# A nanobody against the autoproteolytic subunit of DNA polymerase V

The nanobody covers a short strand near the target's C-terminus, the charged loop leading into it, and hydrophobic side chains on neighbouring strands. The target is the autoproteolytic subunit of translesion error-prone DNA polymerase V from Flavobacterium, possibly just one domain of it. All structures and binding outcomes here are predicted, not measured.

Target: MDIPFFPDGVSAGFPSPADDYCEQTISLDTEVFGNAPFTKFCVRVTGTSMKDAGIDHGDIVVVDKGIEPADHDIAVCVLNGEFTLKRLKVEKDSLWLLPENNQFKPIPIPKDADFEVWGIVTHTLKYHRKRK

Starting nanobody: QVQLVESGGGLVQAGGSLRLSCAASGFTIEGKKPAWYRQAPGKEREWVAAIWSRIGLTRYADSVKGRFTISRDNAKNTVYLQMNSLKPEDTAVYYCNVKDFPGPGEIIDYWGQGTQVTVSA

Modelled complex:
Amino acid sequence: MDIPFFPDGVSAGFPSPADDYCEQTISLDTEVFGNAPFTKFCVRVTGTSMKDAGIDHGDIVVVDKGIEPADHDIAVCVLNGEFTLKRLKVEKDSLWLLPENNQFKPIPIPKDADFEVWGIVTHTLKYHRKRK
Amino acid sequence: QVQLVESGGGLVQAGGSLRLSCAASGFTIEGKKPAWYRQAPGKEREWVAAIWSRIGLTRYADSVKGRFTISRDNAKNTVYLQMNSLKPEDTAVYYCNVKDFPGPGEIIDYWGQGTQVTVSA
């Protein structure tokens, strides 16, 4: 679905004349999912462990299973049968799941854990109205 | 029909080597998480090695690190455990395990029947 798009943006600086009415469109399907949507999923966020990364309870994250996980990625992981959302810290001989909230502790992943990186977070959809 | 079949076990002298194979049928191992476990008589099953495929890491229990190597061959649909510098305490039934994570909240766990490894002094 094509939606009007203003690629020059909204500036916090000096106001410009308002004569740039949209001649361009954007498709969020194309921008977010591209041509290969079959590896991508939307997941509702529960909890606050990623608050300082700008991901809050009730947000929707776009998760891509086709991306090779790397150090510093925000990922949906399976740990001992439970899904969790954390930042990866990949070291030579260890793996940590890092929260982005100081009320939560980093989680070292034991060598024998039932663990998998399920997918990598590429986008967060955030609703800014305070109702409901 | 889904199964894992281990082979390559047997009797070996201390300091010797064995290579275990685990052939999968009814599913493919590519993209999944292979592992080896072992169980000595009168003891609980313990983890030995795993491939964390998505992150590109191999993991080993401290008791076997530097002596054992886990690997796989996707074309043959087979997982391997190369065991070098074997010790009597490595004597156990060795089990192949493969885990799959096909969707949210879904974990599929495949186990083999086991193969005996006996290391004599």

Numbering is sequential along each chain, with no antibody scheme. Each round mutates the template, the best nanobody so far, and is compared with it.

## The CDRs around the target's Asp114–Trp118 stretch

Round 1, K33R+I55L+F101Y, ranks better and becomes the template. In CDR1, Lys33 hydrogen-bonds to the backbone of target Ala113, whereas arginine forms a salt bridge with target Asp114. In CDR2, Leu55 keeps target Leu95 and Val117 but trades Val90 and Phe115 for Pro69. In CDR3, Tyr101 still lies against target Val78 and Glu116, adding Phe83, a hydrogen bond to Asp114 and backbone bonds to Lys65 and Trp118. Better pairing with the acidic Asp114 may help, though no mutation is tested alone.

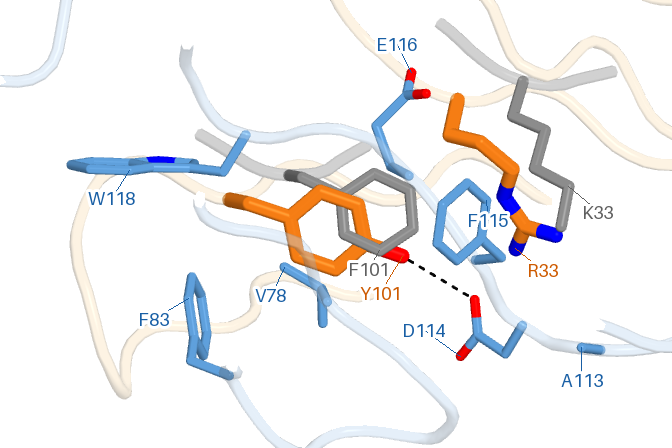
F101Y and K33R near target Val78, Phe83, Asp114 and Glu116, with old side chains gray, new ones orange and target residues blue. These views use one predicted model apiece and draw its polar contacts as dashes; only those that persist from model to model count as bonds in the text.

With Y101H+P102E+G105I in round 2, predicted affinity falls sharply. No reliable pose emerges, so explanations are tentative. Histidine offers less surface than tyrosine for target Val78 and Phe83, while CDR3 gives up a rigid proline and a flexible glycine that may shape it.

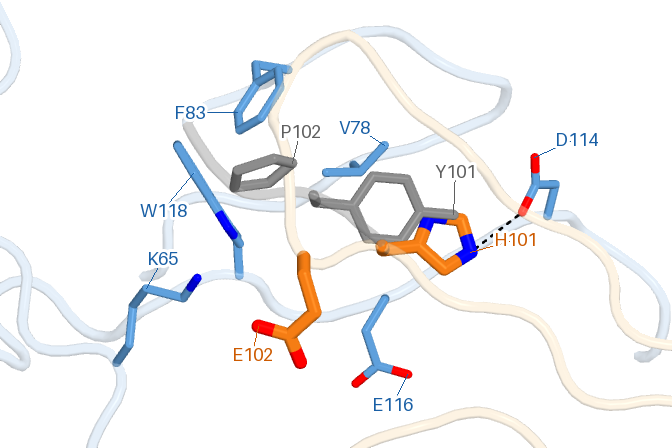
Y101H and P102E beside target Lys65, Val78, Phe83 and Trp118.

Round 3 brings W52N+Y101F, which scores below the template. In CDR2, Trp52 covers target Leu95, Ile109, Pro110, Lys111 and Phe115; asparagine replaces all that with a hydrogen bond to the Phe115 backbone. Phe101, lacking the hydroxyl, loses the bond to target Asp114 and also the Phe83 contact. Either change could be responsible.

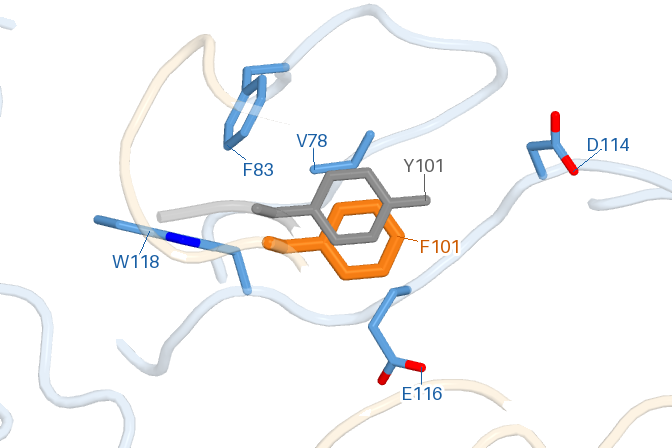
Y101F among target Val78, Phe83, Asp114 and Glu116.

R54F+L55M+I107F, in round 4, is predicted to impair binding severely. The complex cannot be modelled confidently. In the template, CDR2's Arg54 hydrogen-bonds to the backbone of target Lys65, Ile67, Val117 and Trp118, which a phenyl ring cannot do. That makes it a suspect, although the mutations also disturb Leu55 on its hydrophobic patch and CDR3's Ile107, which rests on target Gly81.

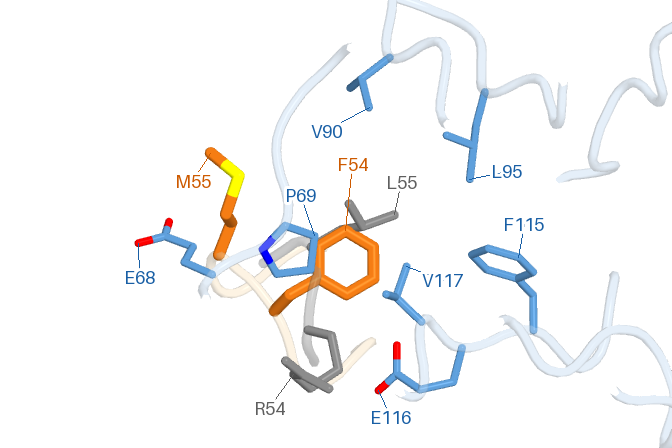
R54F and L55M, laid onto the template's pose, near target Pro69, Leu95 and Val117.

## CDR3 by the target's Phe83, and its CDR2 neighbours

In round 5, G103S raises predicted affinity and is carried forward. Like glycine, this CDR3 serine only grazes target Phe83 and Trp118. Elsewhere, framework Tyr37 gains a hydrogen bond to target Asp114, so the benefit may be indirect, perhaps through a less flexible loop.

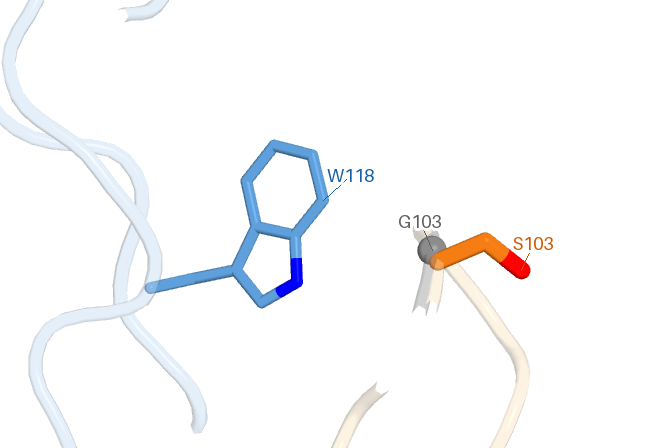
G103S next to target Trp118.

Round 6 tries S103L+G105F+I107T and ranks far worse. Leu103 remains peripheral, Phe105 now leans on target Phe83, and Thr107 draws back from target Gly81. Framework Tyr37 and Tyr60 lose their hydrogen bonds to target Asp114 and Lys111. Replacing Gly105 may distort the loop enough to outweigh the added aromatic contact.

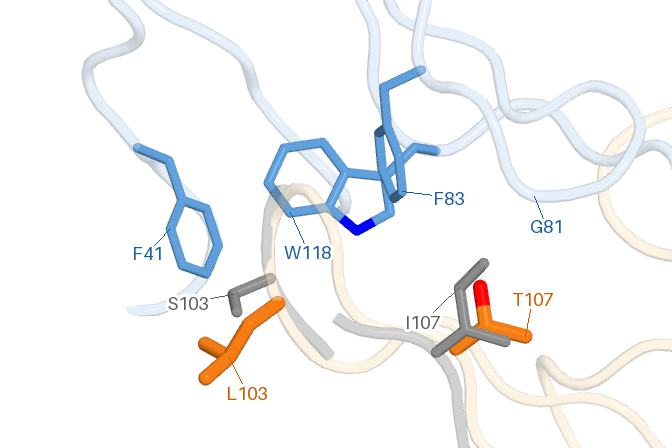
S103L and I107T around target Phe41, Gly81, Phe83 and Trp118.

W52I+Y101W scores above the template in round 7 and replaces it. Ile52 has a smaller footprint than tryptophan, touching target Phe115 and Glu116, while CDR2's Arg59 gains a hydrogen bond to the backbone of target Ile109. Trp101 keeps the tyrosine's contacts and extends over target Asp114. The Tyr37 and Tyr60 bonds vanish here too, as does Ile107's contact, so none seems essential. The larger ring may fill its site better, but the credit is shared.

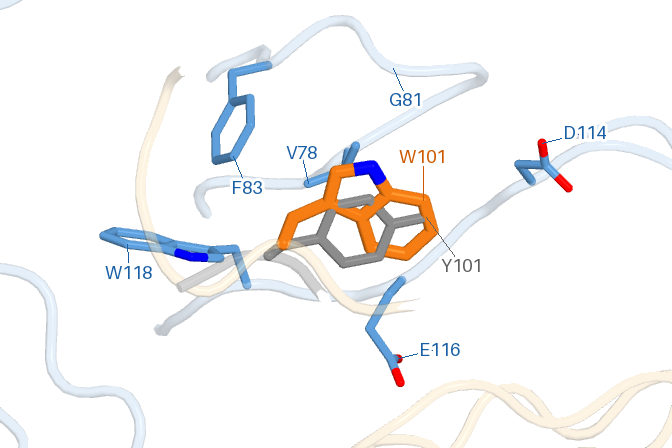
Y101W against target Val78, Phe83, Asp114 and Glu116.

## The charged loop and the strand's backbone

Round 8, R33N+R59D+K99R, sends predicted affinity steeply down. No dependable pose is found. In the template, Arg33 and CDR3's Lys99 both form salt bridges with target Asp114, and Arg59 lies along target Lys111. The variant removes positive charge and adds an acid near an already acidic loop, a plausible cause of the drop.

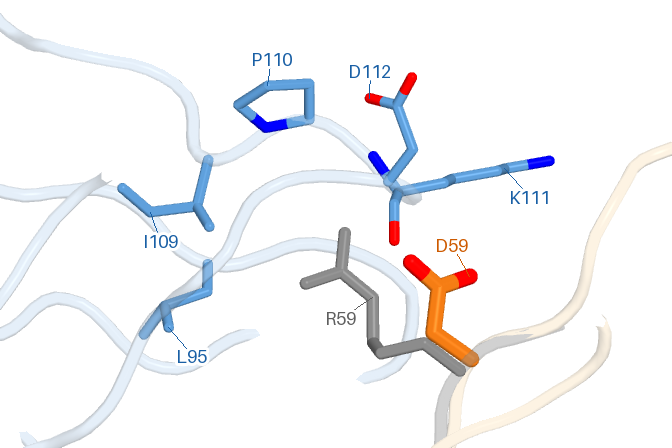
R59D near target Ile109, Lys111 and Asp112.

P34S ranks about level in round 9, so the template stays. Neither residue at this CDR1 position makes steady contact. Neighbouring Arg33 gains contacts with target Ala113 and Asp114, without evident benefit.

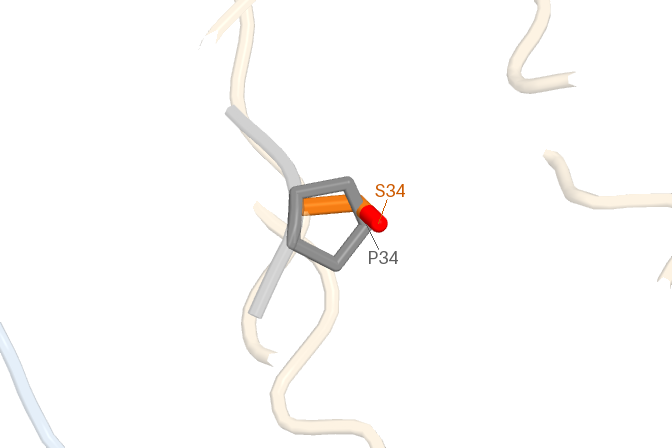
P34S, with no target residue close enough to be drawn.

For round 10 the mutation is R54H, and it ranks worse. Histidine stays against target Pro69, Glu116 and Val117, hydrogen-bonding to the latter two, but loses the backbone bonds to Lys65, Ile67 and Trp118. This single change suggests that arginine's reach and spread of hydrogen-bond donors matter.

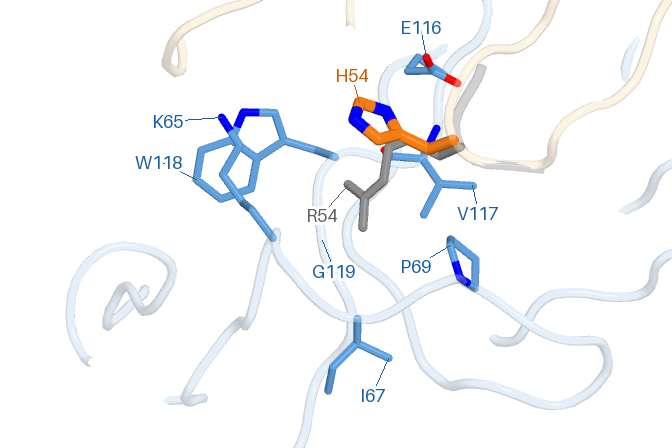
R54H among target Lys65, Ile67, Pro69, Val117 and Trp118.

In round 11, I52L+R59T scores far below the template. Leucine only skims target Phe115 and Glu116, where isoleucine sits snugly. The short threonine loses the bond to target Ile109 and scarcely reaches Lys111. Binder Ser53 also loses its backbone bond to target Glu116, suggesting that CDR2 loosens as a whole.

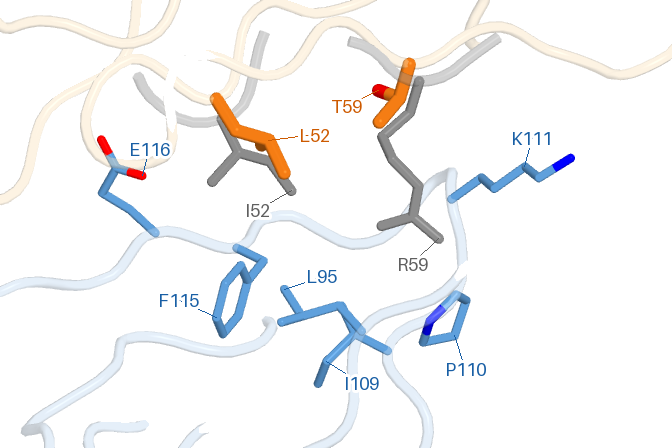
I52L and R59T near target Ile109, Lys111, Phe115 and Glu116.

S53N, round 12, leaves predicted affinity essentially unchanged and is not kept. This CDR2 position bonds to target Glu116 through its backbone, which asparagine does just as serine does.

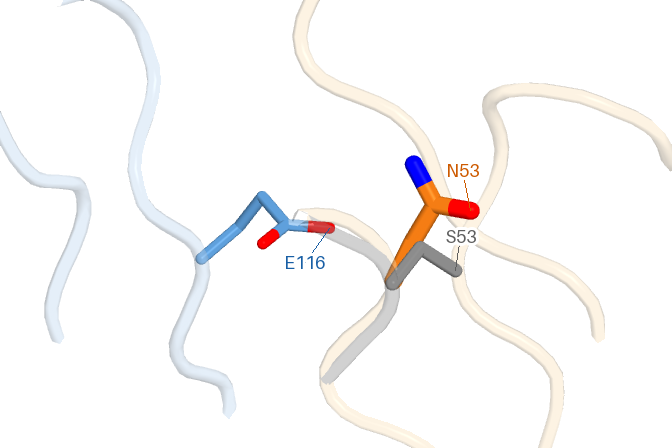
S53N beside target Glu116.

Round 13 tests S53Y, which scores on a par with the template and does not replace it. The same backbone bond survives a much larger side chain, so side-chain identity appears to matter little here.

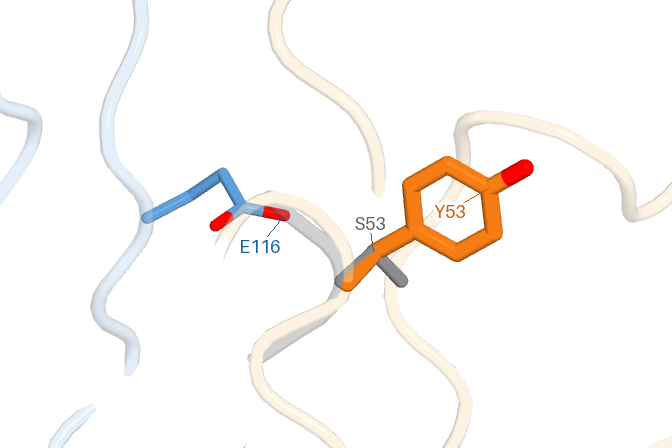
S53Y beside target Glu116.

## CDR1 and the loop positions around it

K32Y+P102G in round 14 is predicted to impair binding greatly. CDR1's Lys32 brushes target Glu116, while tyrosine makes no steady contact. Gly102 switches proline's backbone bond from target Lys65 to Trp118. These small shifts hardly explain the drop; lost positive charge or a floppier CDR3 might.

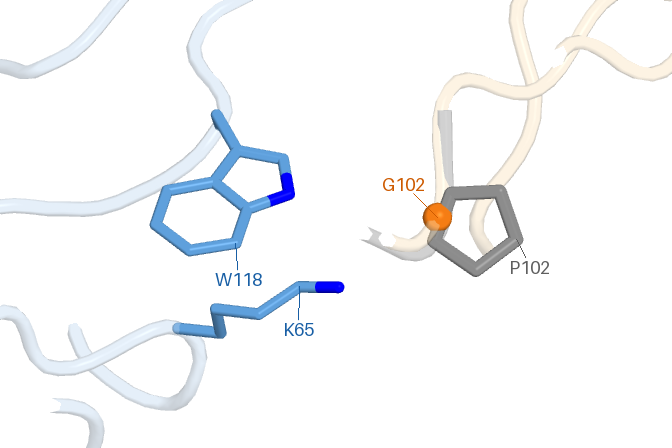
P102G near target Lys65 and Trp118.

Round 15, R33N+P102V, ranks much worse. Asn33 exchanges the salt bridge with target Asp114 for a hydrogen bond to Glu116. Val102 keeps the backbone bond to target Lys65 and adds one to Trp118. However, binder Ile52, Ser53 and Arg54 each lose a contact with target Glu116, and binder Asp100 comes close to that like charge. The strand pairing seems disrupted, by either mutation or both.

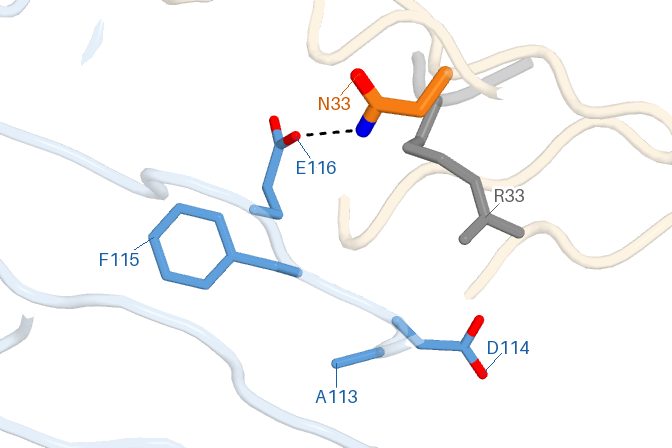
R33N near target Ala113, Asp114, Phe115 and Glu116.

With P34S+I51E+S53Y+S103I in round 16, predicted affinity rises, and all the mutations are kept. Position 34 and CDR2's position 51 make no steady contact before or after, Tyr53 retains its backbone bond, and Ile103 lightly touches target Phe41 as well as Phe83 and Trp118. Arg33 now also lies against target Asp114 and bonds to the backbones of Ala113 and Phe115. P34S and S53Y are each neutral alone, which points to I51E, S103I or the combination; the contacts do not settle which.

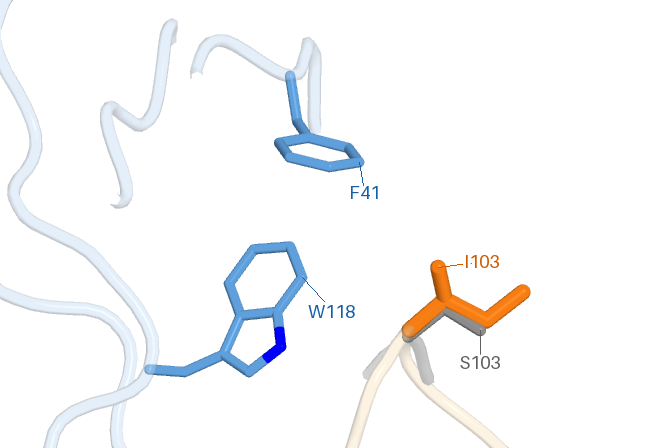
S103I near target Phe41 and Trp118.

## The whole interface

The round 16 design is the best overall. It ranks far above the start, has a confidently predicted interface, and carries K33R+P34S+I51E+W52I+S53Y+I55L+F101W+G103I.

Final nanobody: QVQLVESGGGLVQAGGSLRLSCAASGFTIEGKRSAWYRQAPGKEREWVAAEIYRLGLTRYADSVKGRFTISRDNAKNTVYLQMNSLKPEDTAVYYCNVKDWPIPGEIIDYWGQGTQVTVSA

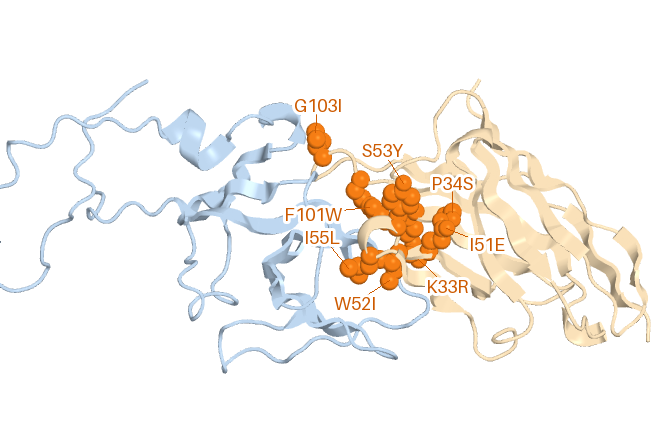
The final complex, target pale blue and nanobody pale orange, with side chains that differ from the start as orange spheres.

The predictions favor a binder that pairs with the target's backbone around Glu116 and surrounds Asp114 with positive charge, here from Arg33 and Lys99. Arginine at binder position 54 has the clearest individual support, reaching backbone groups that histidine misses. A large aromatic at 101 suits target Val78 and Phe83, while Ile52 and Leu55 supply aliphatic contact with target Phe115, Leu95 and Val117. Along target Ile109–Asp112, the favored designs keep a long Arg59 and framework Trp47 and Asp62.

Binder positions 34 and 53 tolerate the substitutions tried, and 103 accepts serine or isoleucine. The predictions argue against replacing Arg54 and, less directly, against shortening Arg33 or Arg59 or replacing Pro102 or Gly105. Those latter changes all accompany large predicted losses, but always alongside other mutations.